Scientist: How does a nanobody grip a site where exposed strand backbone lies beside a helix, with hydrophobic patches scattered among charged side chains? The target is an N-acetyltransferase from Cellulomonas rhizosphaerae.

The target sequence is MRSVLDACNESDRDESGLREMSTRFAVQDDGRPVALAGYEVWNDEVAHLGVLVVPDARGRGLALTAARTAMDHAPGLVPQWRASVENPVSAAVADRLGFVRAGGQIAIEVSRSRPARA

The starting nanobody is QVQLVESGGGVVQTGDSLMLSCTVSGHSVSKLNMGWFRQTPRKQREFVAAILPRVNISIYGNSVKGRFTVSRDNAKNMVYLRMNSLKPEDTAVYFCAVFTERDDLSVNPRRYTYWGQGTQVTVSS

The two are predicted to dock like this:
Amino acid sequence: MRSVLDACNESDRDESGLREMSTRFAVQDDGRPVALAGYEVWNDEVAHLGVLVVPDARGRGLALTAARTAMDHAPGLVPQWRASVENPVSAAVADRLGFVRAGGQIAIEVSRSRPARA
Amino acid sequence: QVQLVESGGGVVQTGDSLMLSCTVSGHSVSKLNMGWFRQTPRKQREFVAAILPRVNISIYGNSVKGRFTVSRDNAKNMVYLRMNSLKPEDTAVYFCAVFTERDDLSVNPRRYTYWGQGTQVTVSS
């Protein structure tokens, strides 16, 4: 079985940020990797969380389970979650975990050879 | 009230496999949140793996993922830790532990209310 990272598309992997995280936990269902969660410490104060669930295991609460486990490992840090506005499921998971919305950002893609498309 | 006894530890060589067992008395493993931890003499207990009650959803620490598997046998009232591709860094006393609150996975040893006495695993280079 390939890893959770390999089972997800590149957009989901990039949004999760998990590739760069040194602290990660793998969730399995009957021996099959189904979710990955972790965090990276920012400014010695923040646990920036990443969570990823393979497509065919979504809708089963695994993101909540994995995220709680990662947060439980970082008990002195302020947990931080980022969700794309195009990913309302991620935002809903954060709400169920007790995160409050603290801000937002707009990413603008700029191309030197052609204007960015949305 | 809940008693846990680990078994299956021993001395093995790098690359070997080993299976630890946790025998549970006083409660059904099908309803327990179960975890495995390990400890070396100079370090805090390290989370190894945990498994939810009633289903085979499990979680693993990064140092053991892909090599270790936790499982449950409800008929025998036992939990297992299969350890493959063992390394000297896996040398530790291994503990099984449980808690009885709502179904949850936890990497935090402070959540676990009942602990076994531990079984030594030594991996020679």

Colleague: It has to satisfy backbone hydrogen bonds and side-chain chemistry together. At the start, binder residues 56, 58, 60 and 62, in CDR2 and the adjoining framework, pair backbone to backbone with target D30, Q28, A26 and R24, while CDR3 meets the helix carrying T65, T69, D72 and H73. Numbering is sequential along each chain, not an antibody scheme. All structures and binding outcomes here are computed estimates, and none has been measured.

Scientist: Take N56→S/I59→K in CDR2. Binder N56 hydrogen-bonds to target D30, and I59 rests against target F25, V27 and T69. Is this mutant predicted to bind more tightly or more loosely than the start?

Colleague: Much more loosely, with no reliable pose. Lysine probably puts a charge into a largely hydrophobic patch, while serine may not reach D30, but the two effects cannot be separated.

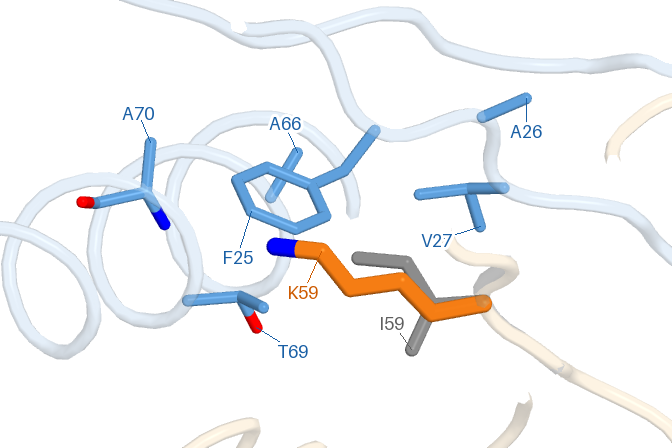
I59→K is laid onto the earlier pose near target F25, V27 and T69, with the old side chain gray, the new one orange and target residues blue. Only one of the repeated predictions is pictured each time, with dashes for its possible hydrogen bonds; the description keeps to bonds found in a majority of the models.

Scientist: Binder S58 pairs its backbone with target Q28. Is S58→T expected to increase affinity?

Colleague: No, a decrease is expected. Threonine adds only a methyl group and generally suits strands, but the pose is too uncertain to reveal the cause.

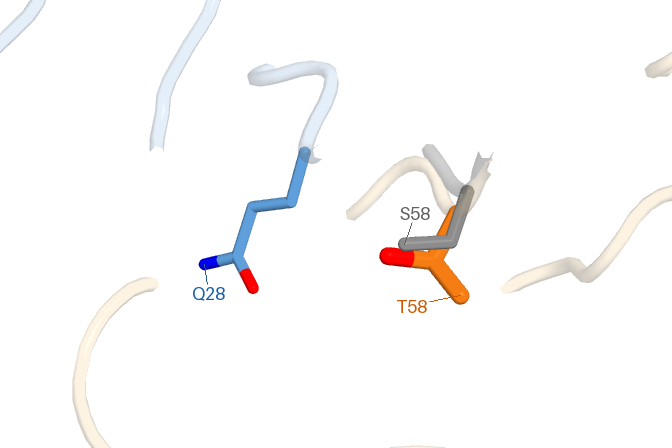
S58→T is shown beside target Q28.

Scientist: Would ordering I59→W, a large aromatic at the contact with target F25, V27 and T69, give me a better binder?

Colleague: No, the prediction is a far worse one, with no dependable placement. Tryptophan is hydrophobic too, so the likely problem is fitting its broad, rigid rings between the target's strand and helix.

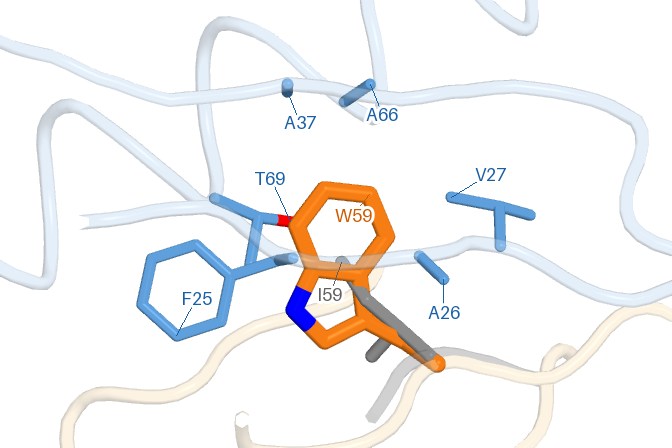
I59→W is shown among target F25, V27, A66 and T69.

Scientist: In CDR3, binder L105 leans on target T65, and S106 hydrogen-bonds to target D72. What does L105→N/S106→R do to binding strength?

Colleague: Predicted strength drops sharply, and the pose is unresolved. Arginine could in principle pair with D72, but it is much longer than serine, and asparagine gives up leucine's hydrophobic surface. Either could be responsible.

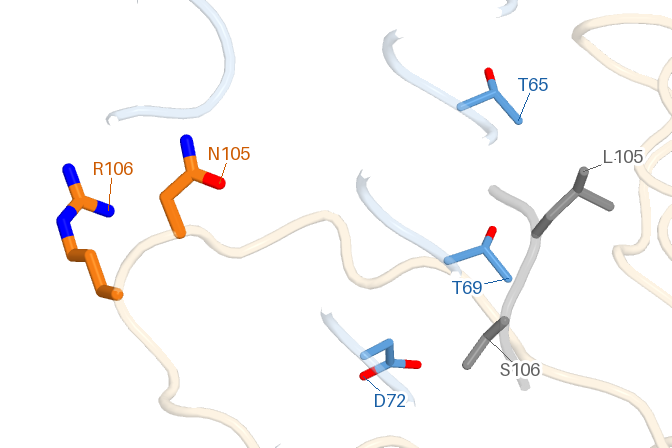
L105→N/S106→R is laid onto the earlier pose beside target T65, T69 and D72.

Scientist: How does S58→I/L105→G/V107→H compare with the best design so far, still the start? Binder S58 pairs with target Q28, L105 meets T65, and V107 nestles among F25, T69, D72 and H73.

Colleague: It falls far short in the prediction, and no trustworthy pose emerges. Glycine removes a contact surface, and histidine brings a polar ring to a close-fitting spot, though no single substitution can be blamed.

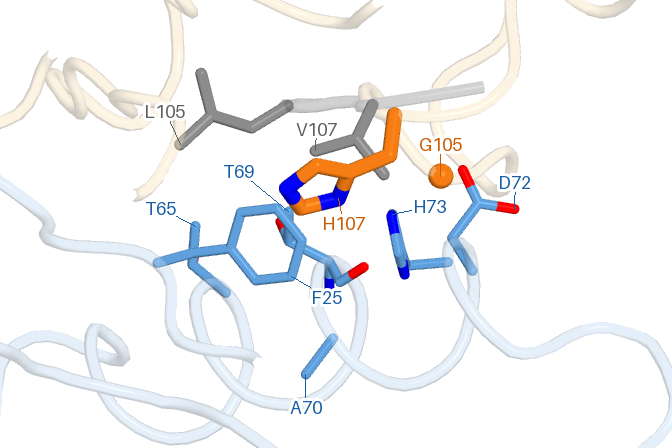
V107→H and L105→G are laid onto the earlier pose near target F25, T65, T69, D72 and H73.

Scientist: With I59→Y replacing the isoleucine that touches target F25, V27 and T69, is the binder tighter or looser?

Colleague: Far looser, as modelled, and it cannot be placed with confidence. As with tryptophan, the inference is that an aromatic ring is the wrong size and shape for this space.

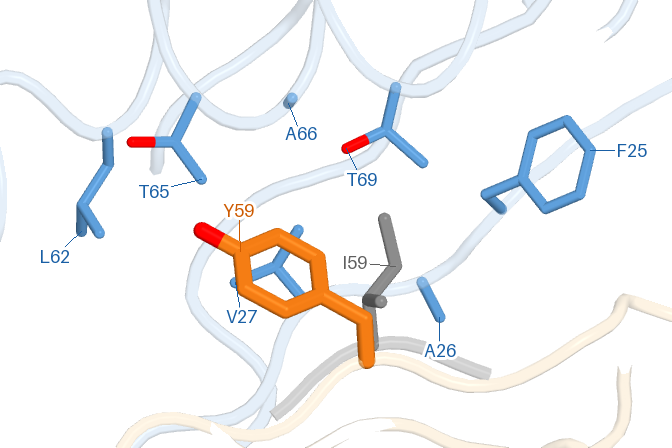
I59→Y is shown on the earlier pose among target F25, V27, A66 and T69.

Scientist: Binder N56 lies against target D30 and hydrogen-bonds to it, including through the backbone. Is N56→K expected to raise affinity?

Colleague: Yes, an increase is expected. Lysine keeps the backbone bond and the close contact while forming a salt bridge with D30. A positive charge plausibly suits this loop, where target D29 is also acidic. This mutant becomes the best design so far.

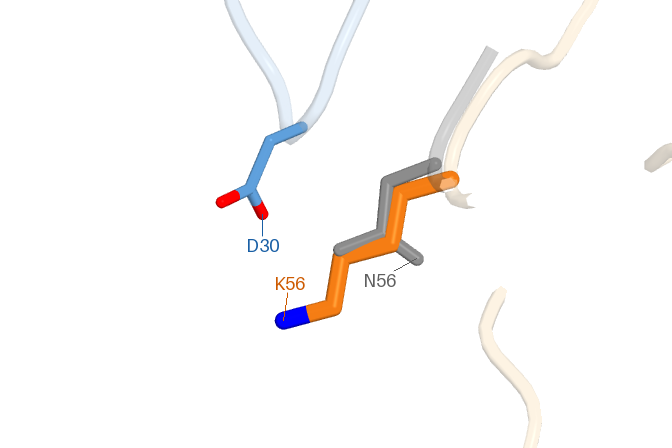
N56→K is shown facing target D30.

Scientist: In that design, binder L105 only grazes target T65 and T69. Would ordering L105→I get me a better binder?

Colleague: No, an equivalent one is predicted. Isoleucine just brushes T69. Binder V107 and N108 gain backbone hydrogen bonds to target D72, while I59 loses contact with target F25, so gains and losses may cancel. The substitution is not kept.

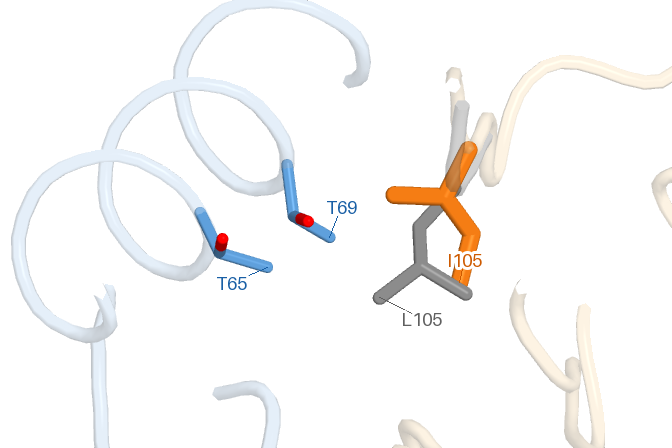
L105→I is shown beside target T65 and T69.

Scientist: What is the impact of I59→G, which removes the side chain touching target F25, V27 and T69?

Colleague: Computed binding strength falls steeply, leaving no credible pose. Glycine probably leaves a gap and makes the paired strand more flexible. Together with the aromatics, this suggests that the position needs filling, within tight limits of shape.

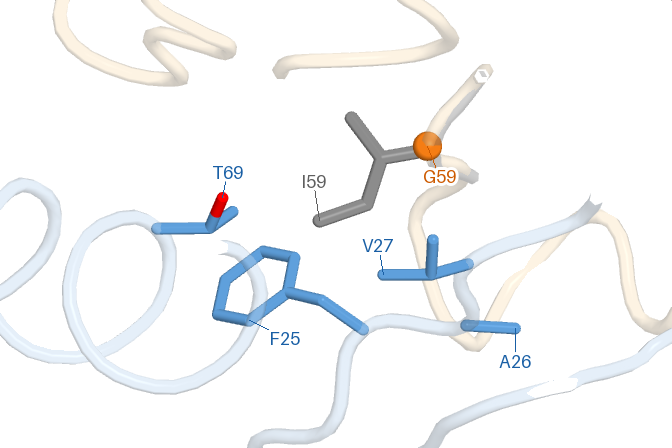
I59→G is shown near target F25, A26, V27 and T69.

Scientist: How does S58→T/L105→I/N108→T compare with the best design so far? Binder S58 pairs with target Q28, L105 skims T65 and T69, and N108 makes only glancing contact with D72.

Colleague: It is predicted to outperform it, and all three substitutions carry forward. T58 keeps the backbone pairing, and I105 still touches lightly. T108 hydrogen-bonds to target D72 through backbone and side chain, and binder V107 adds a backbone bond there. Meanwhile, binder I59 loses contact with target F25 and T69, and V107 with T69.

Better anchoring on D72 may explain the gain, but N108→T is not isolated. On its own in earlier backgrounds, S58→T scores as harmful and L105→I as neutral, so the credit belongs to the combination.

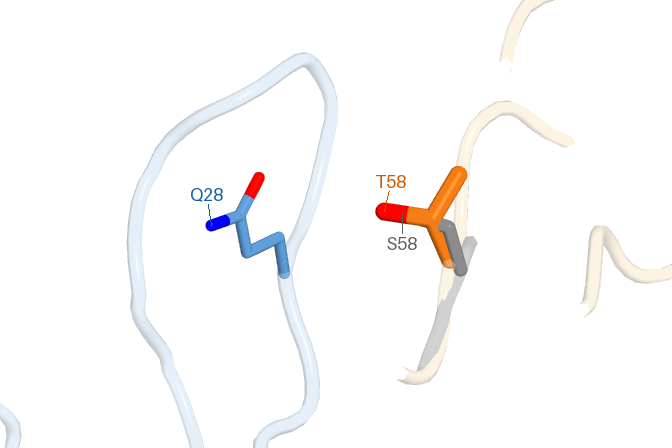
S58→T is shown next to target Q28.

Scientist: Binder S28 in CDR1 and R111 in CDR3 have no lasting contact with the target. Is S28→T/R111→K tighter or looser?

Colleague: Tighter, by prediction, and it becomes the best design so far. Neither new residue touches the target steadily, yet binder D103 gains a backbone hydrogen bond to target R68, and I105 settles against T65 and T69. CDR3 may be repositioned indirectly, but the contacts do not explain how, or which substitution matters.

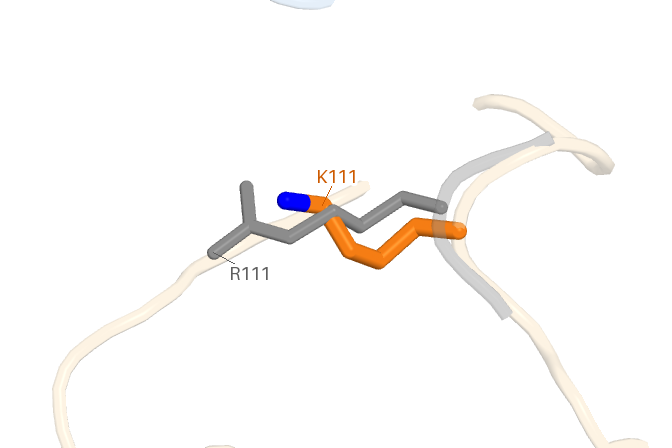
R111→K is shown with no target residue close enough to draw.

Scientist: Binder I105 now sits against target T65, R68 and T69. Should I105→Y increase affinity?

Colleague: No, a large decrease is expected. Tyrosine only brushes target L64, T65 and R68. Binder V107 loses its contact with T69, and T108 its backbone bond to D72. The ring probably cannot nest where leucine or isoleucine does, and unseats the neighboring loop residues.

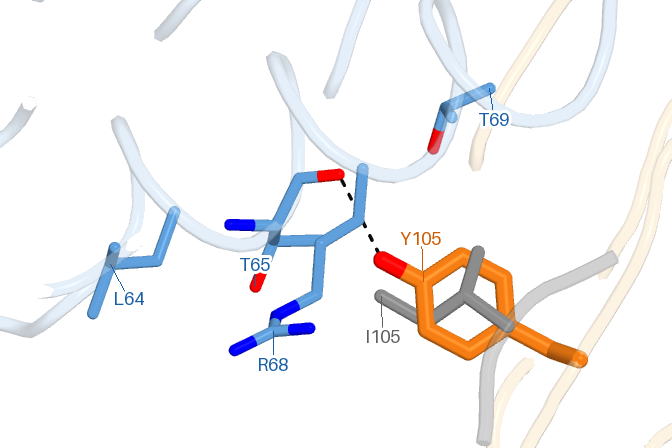
I105→Y is shown near target L64, T65, R68 and T69.

Scientist: Binder V107 contacts target F25, T69 and H73, and its backbone bonds to D72. Would V107→G be a better binder to order?

Colleague: No, it is predicted to be much worse. Glycine makes only faint contact with T69, D72 and H73. Binder D103 loses its bond to target R68, and I105 lets go of T65 and R68. A new salt bridge from binder K111 to D72 and a contact from I59 to target V27 do not compensate. Valine likely acts as a plug that steadies the loop.

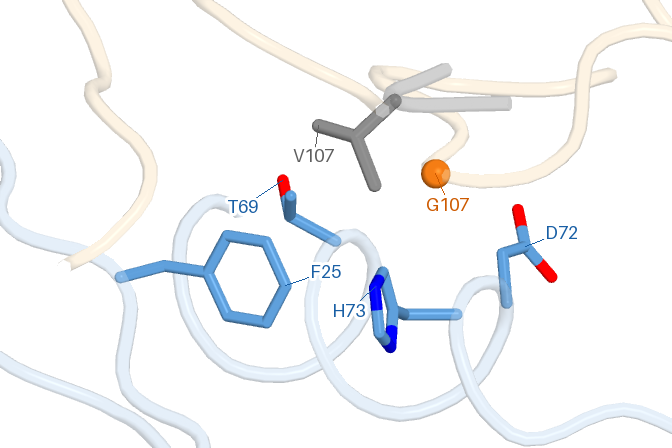
V107→G is shown among target F25, T69, D72 and H73.

Scientist: Identify the impact of K56→W/I59→L/V107→I. Binder K56 forms the salt bridge with target D30, I59 touches T69, and V107 sits against F25, T69 and H73.

Colleague: Modelled binding weakens greatly, and the pose is uncertain. Tryptophan cannot form that salt bridge, and the other two substitutions reshape closely fitted side chains. Since they come together, this does not show whether leucine or isoleucine would be tolerated alone.

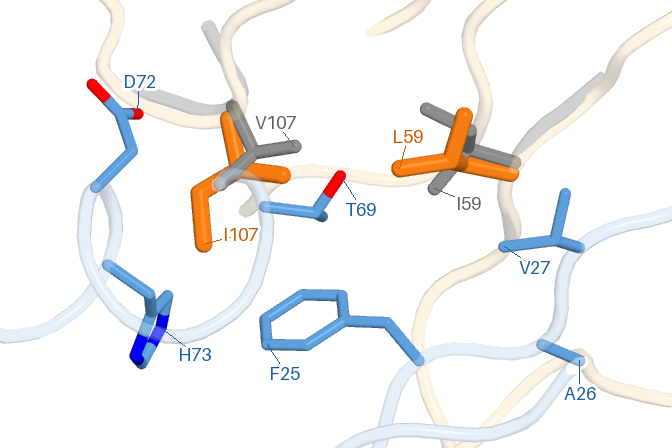
V107→I and I59→L are laid onto the earlier pose near target F25, V27, T69 and H73.

Scientist: How does K56→R, at the salt bridge with target D30, compare with the best design so far?

Colleague: It matches it closely in predicted affinity. Arginine retains the backbone bond, the close contact and the salt bridge, suggesting that either long, positive side chain serves. Lysine stays.

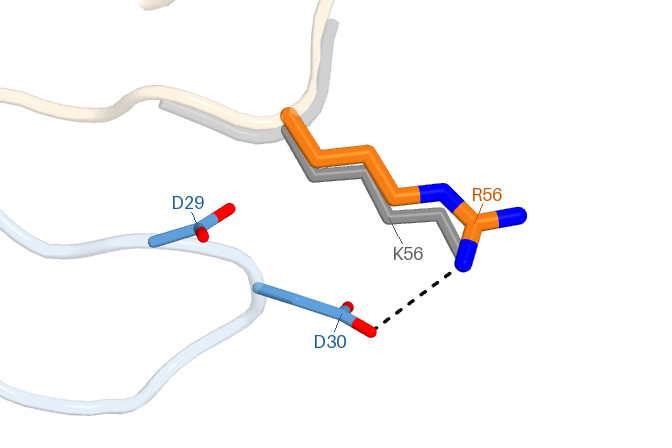
K56→R is shown beside target D29 and D30.

Scientist: Binder T58 pairs its backbone with target Q28. Does T58→R bind more tightly or more loosely?

Colleague: More loosely, according to the prediction. The backbone bond survives, binder T108 gains contact with target H73, and binder R110 forms a salt bridge with D72. These contacts do not account for the decline, and T58 stays.

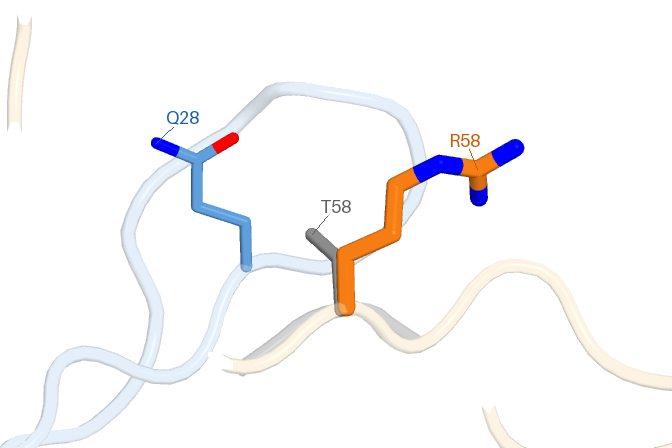
T58→R is shown next to target Q28.

Scientist: Binder S106 hydrogen-bonds to target D72. Is S106→Y expected to improve affinity?

Colleague: No, a steep decrease is expected. Tyrosine lies against D72 without the hydrogen bond. Although binder T108 gains one to D72, D103 loses its bond to target R68, and I105 loses contact with T65 and R68. The loop probably needs a small residue here to stay close to the helix, which would also fit the result for the mutant containing S106→R.

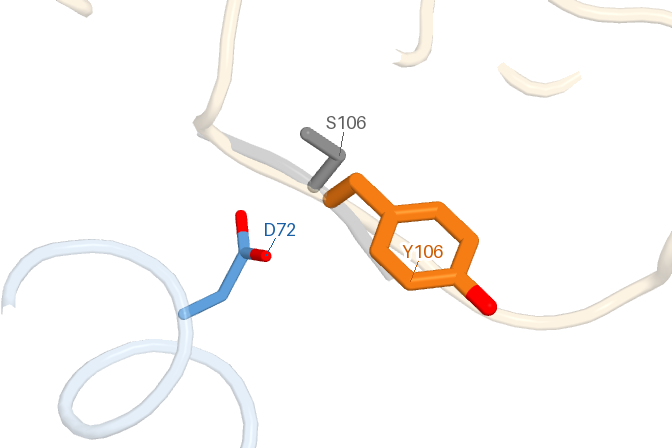
S106→Y is shown beside target D72.

Scientist: Which design is best overall?

Colleague: The one carrying S28→T/N56→K/S58→T/L105→I/N108→T/R111→K. It is predicted to bind far better than the start, with moderate confidence in its interface.

Its sequence is QVQLVESGGGVVQTGDSLMLSCTVSGHTVSKLNMGWFRQTPRKQREFVAAILPRVKITIYGNSVKGRFTVSRDNAKNMVYLRMNSLKPEDTAVYFCAVFTERDDISVTPRKYTYWGQGTQVTVSS

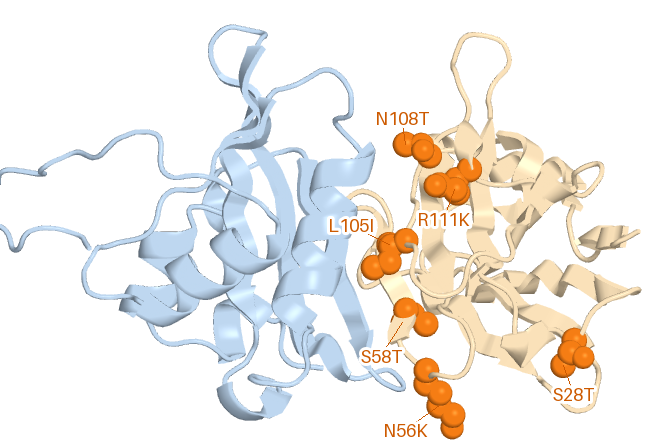
The whole final complex is shown with the target pale blue, the binder pale orange and the side chains that differ from the start as orange spheres.

Scientist: So what does this target want from a binder?

Colleague: The predictions favor backbone pairing along target R24 to D30, through binder positions 56, 58, 60 and 62, with framework F47 against target F25. They favor lysine or arginine at 56, facing D30, and keeping isoleucine at 59. At 58, the merit of threonine depends on the accompanying substitutions.

Along the helix, they favor compact CDR3 side chains: an aliphatic residue at 105 against target T65, R68 and T69, serine at 106 bonding to D72, and valine at 107 against F25, T69 and H73. In the best design, binder T108 also bonds to D72, while D103 and D104 hold target R68 by a backbone bond and a salt bridge, though none of those three is examined alone.

They disfavor aromatic rings at 59, 105 and 106, glycine at 59 and 107, and arginine at 58. Added charge is favored where it directly meets D30, whereas a new salt bridge elsewhere is no assurance of stronger predicted binding.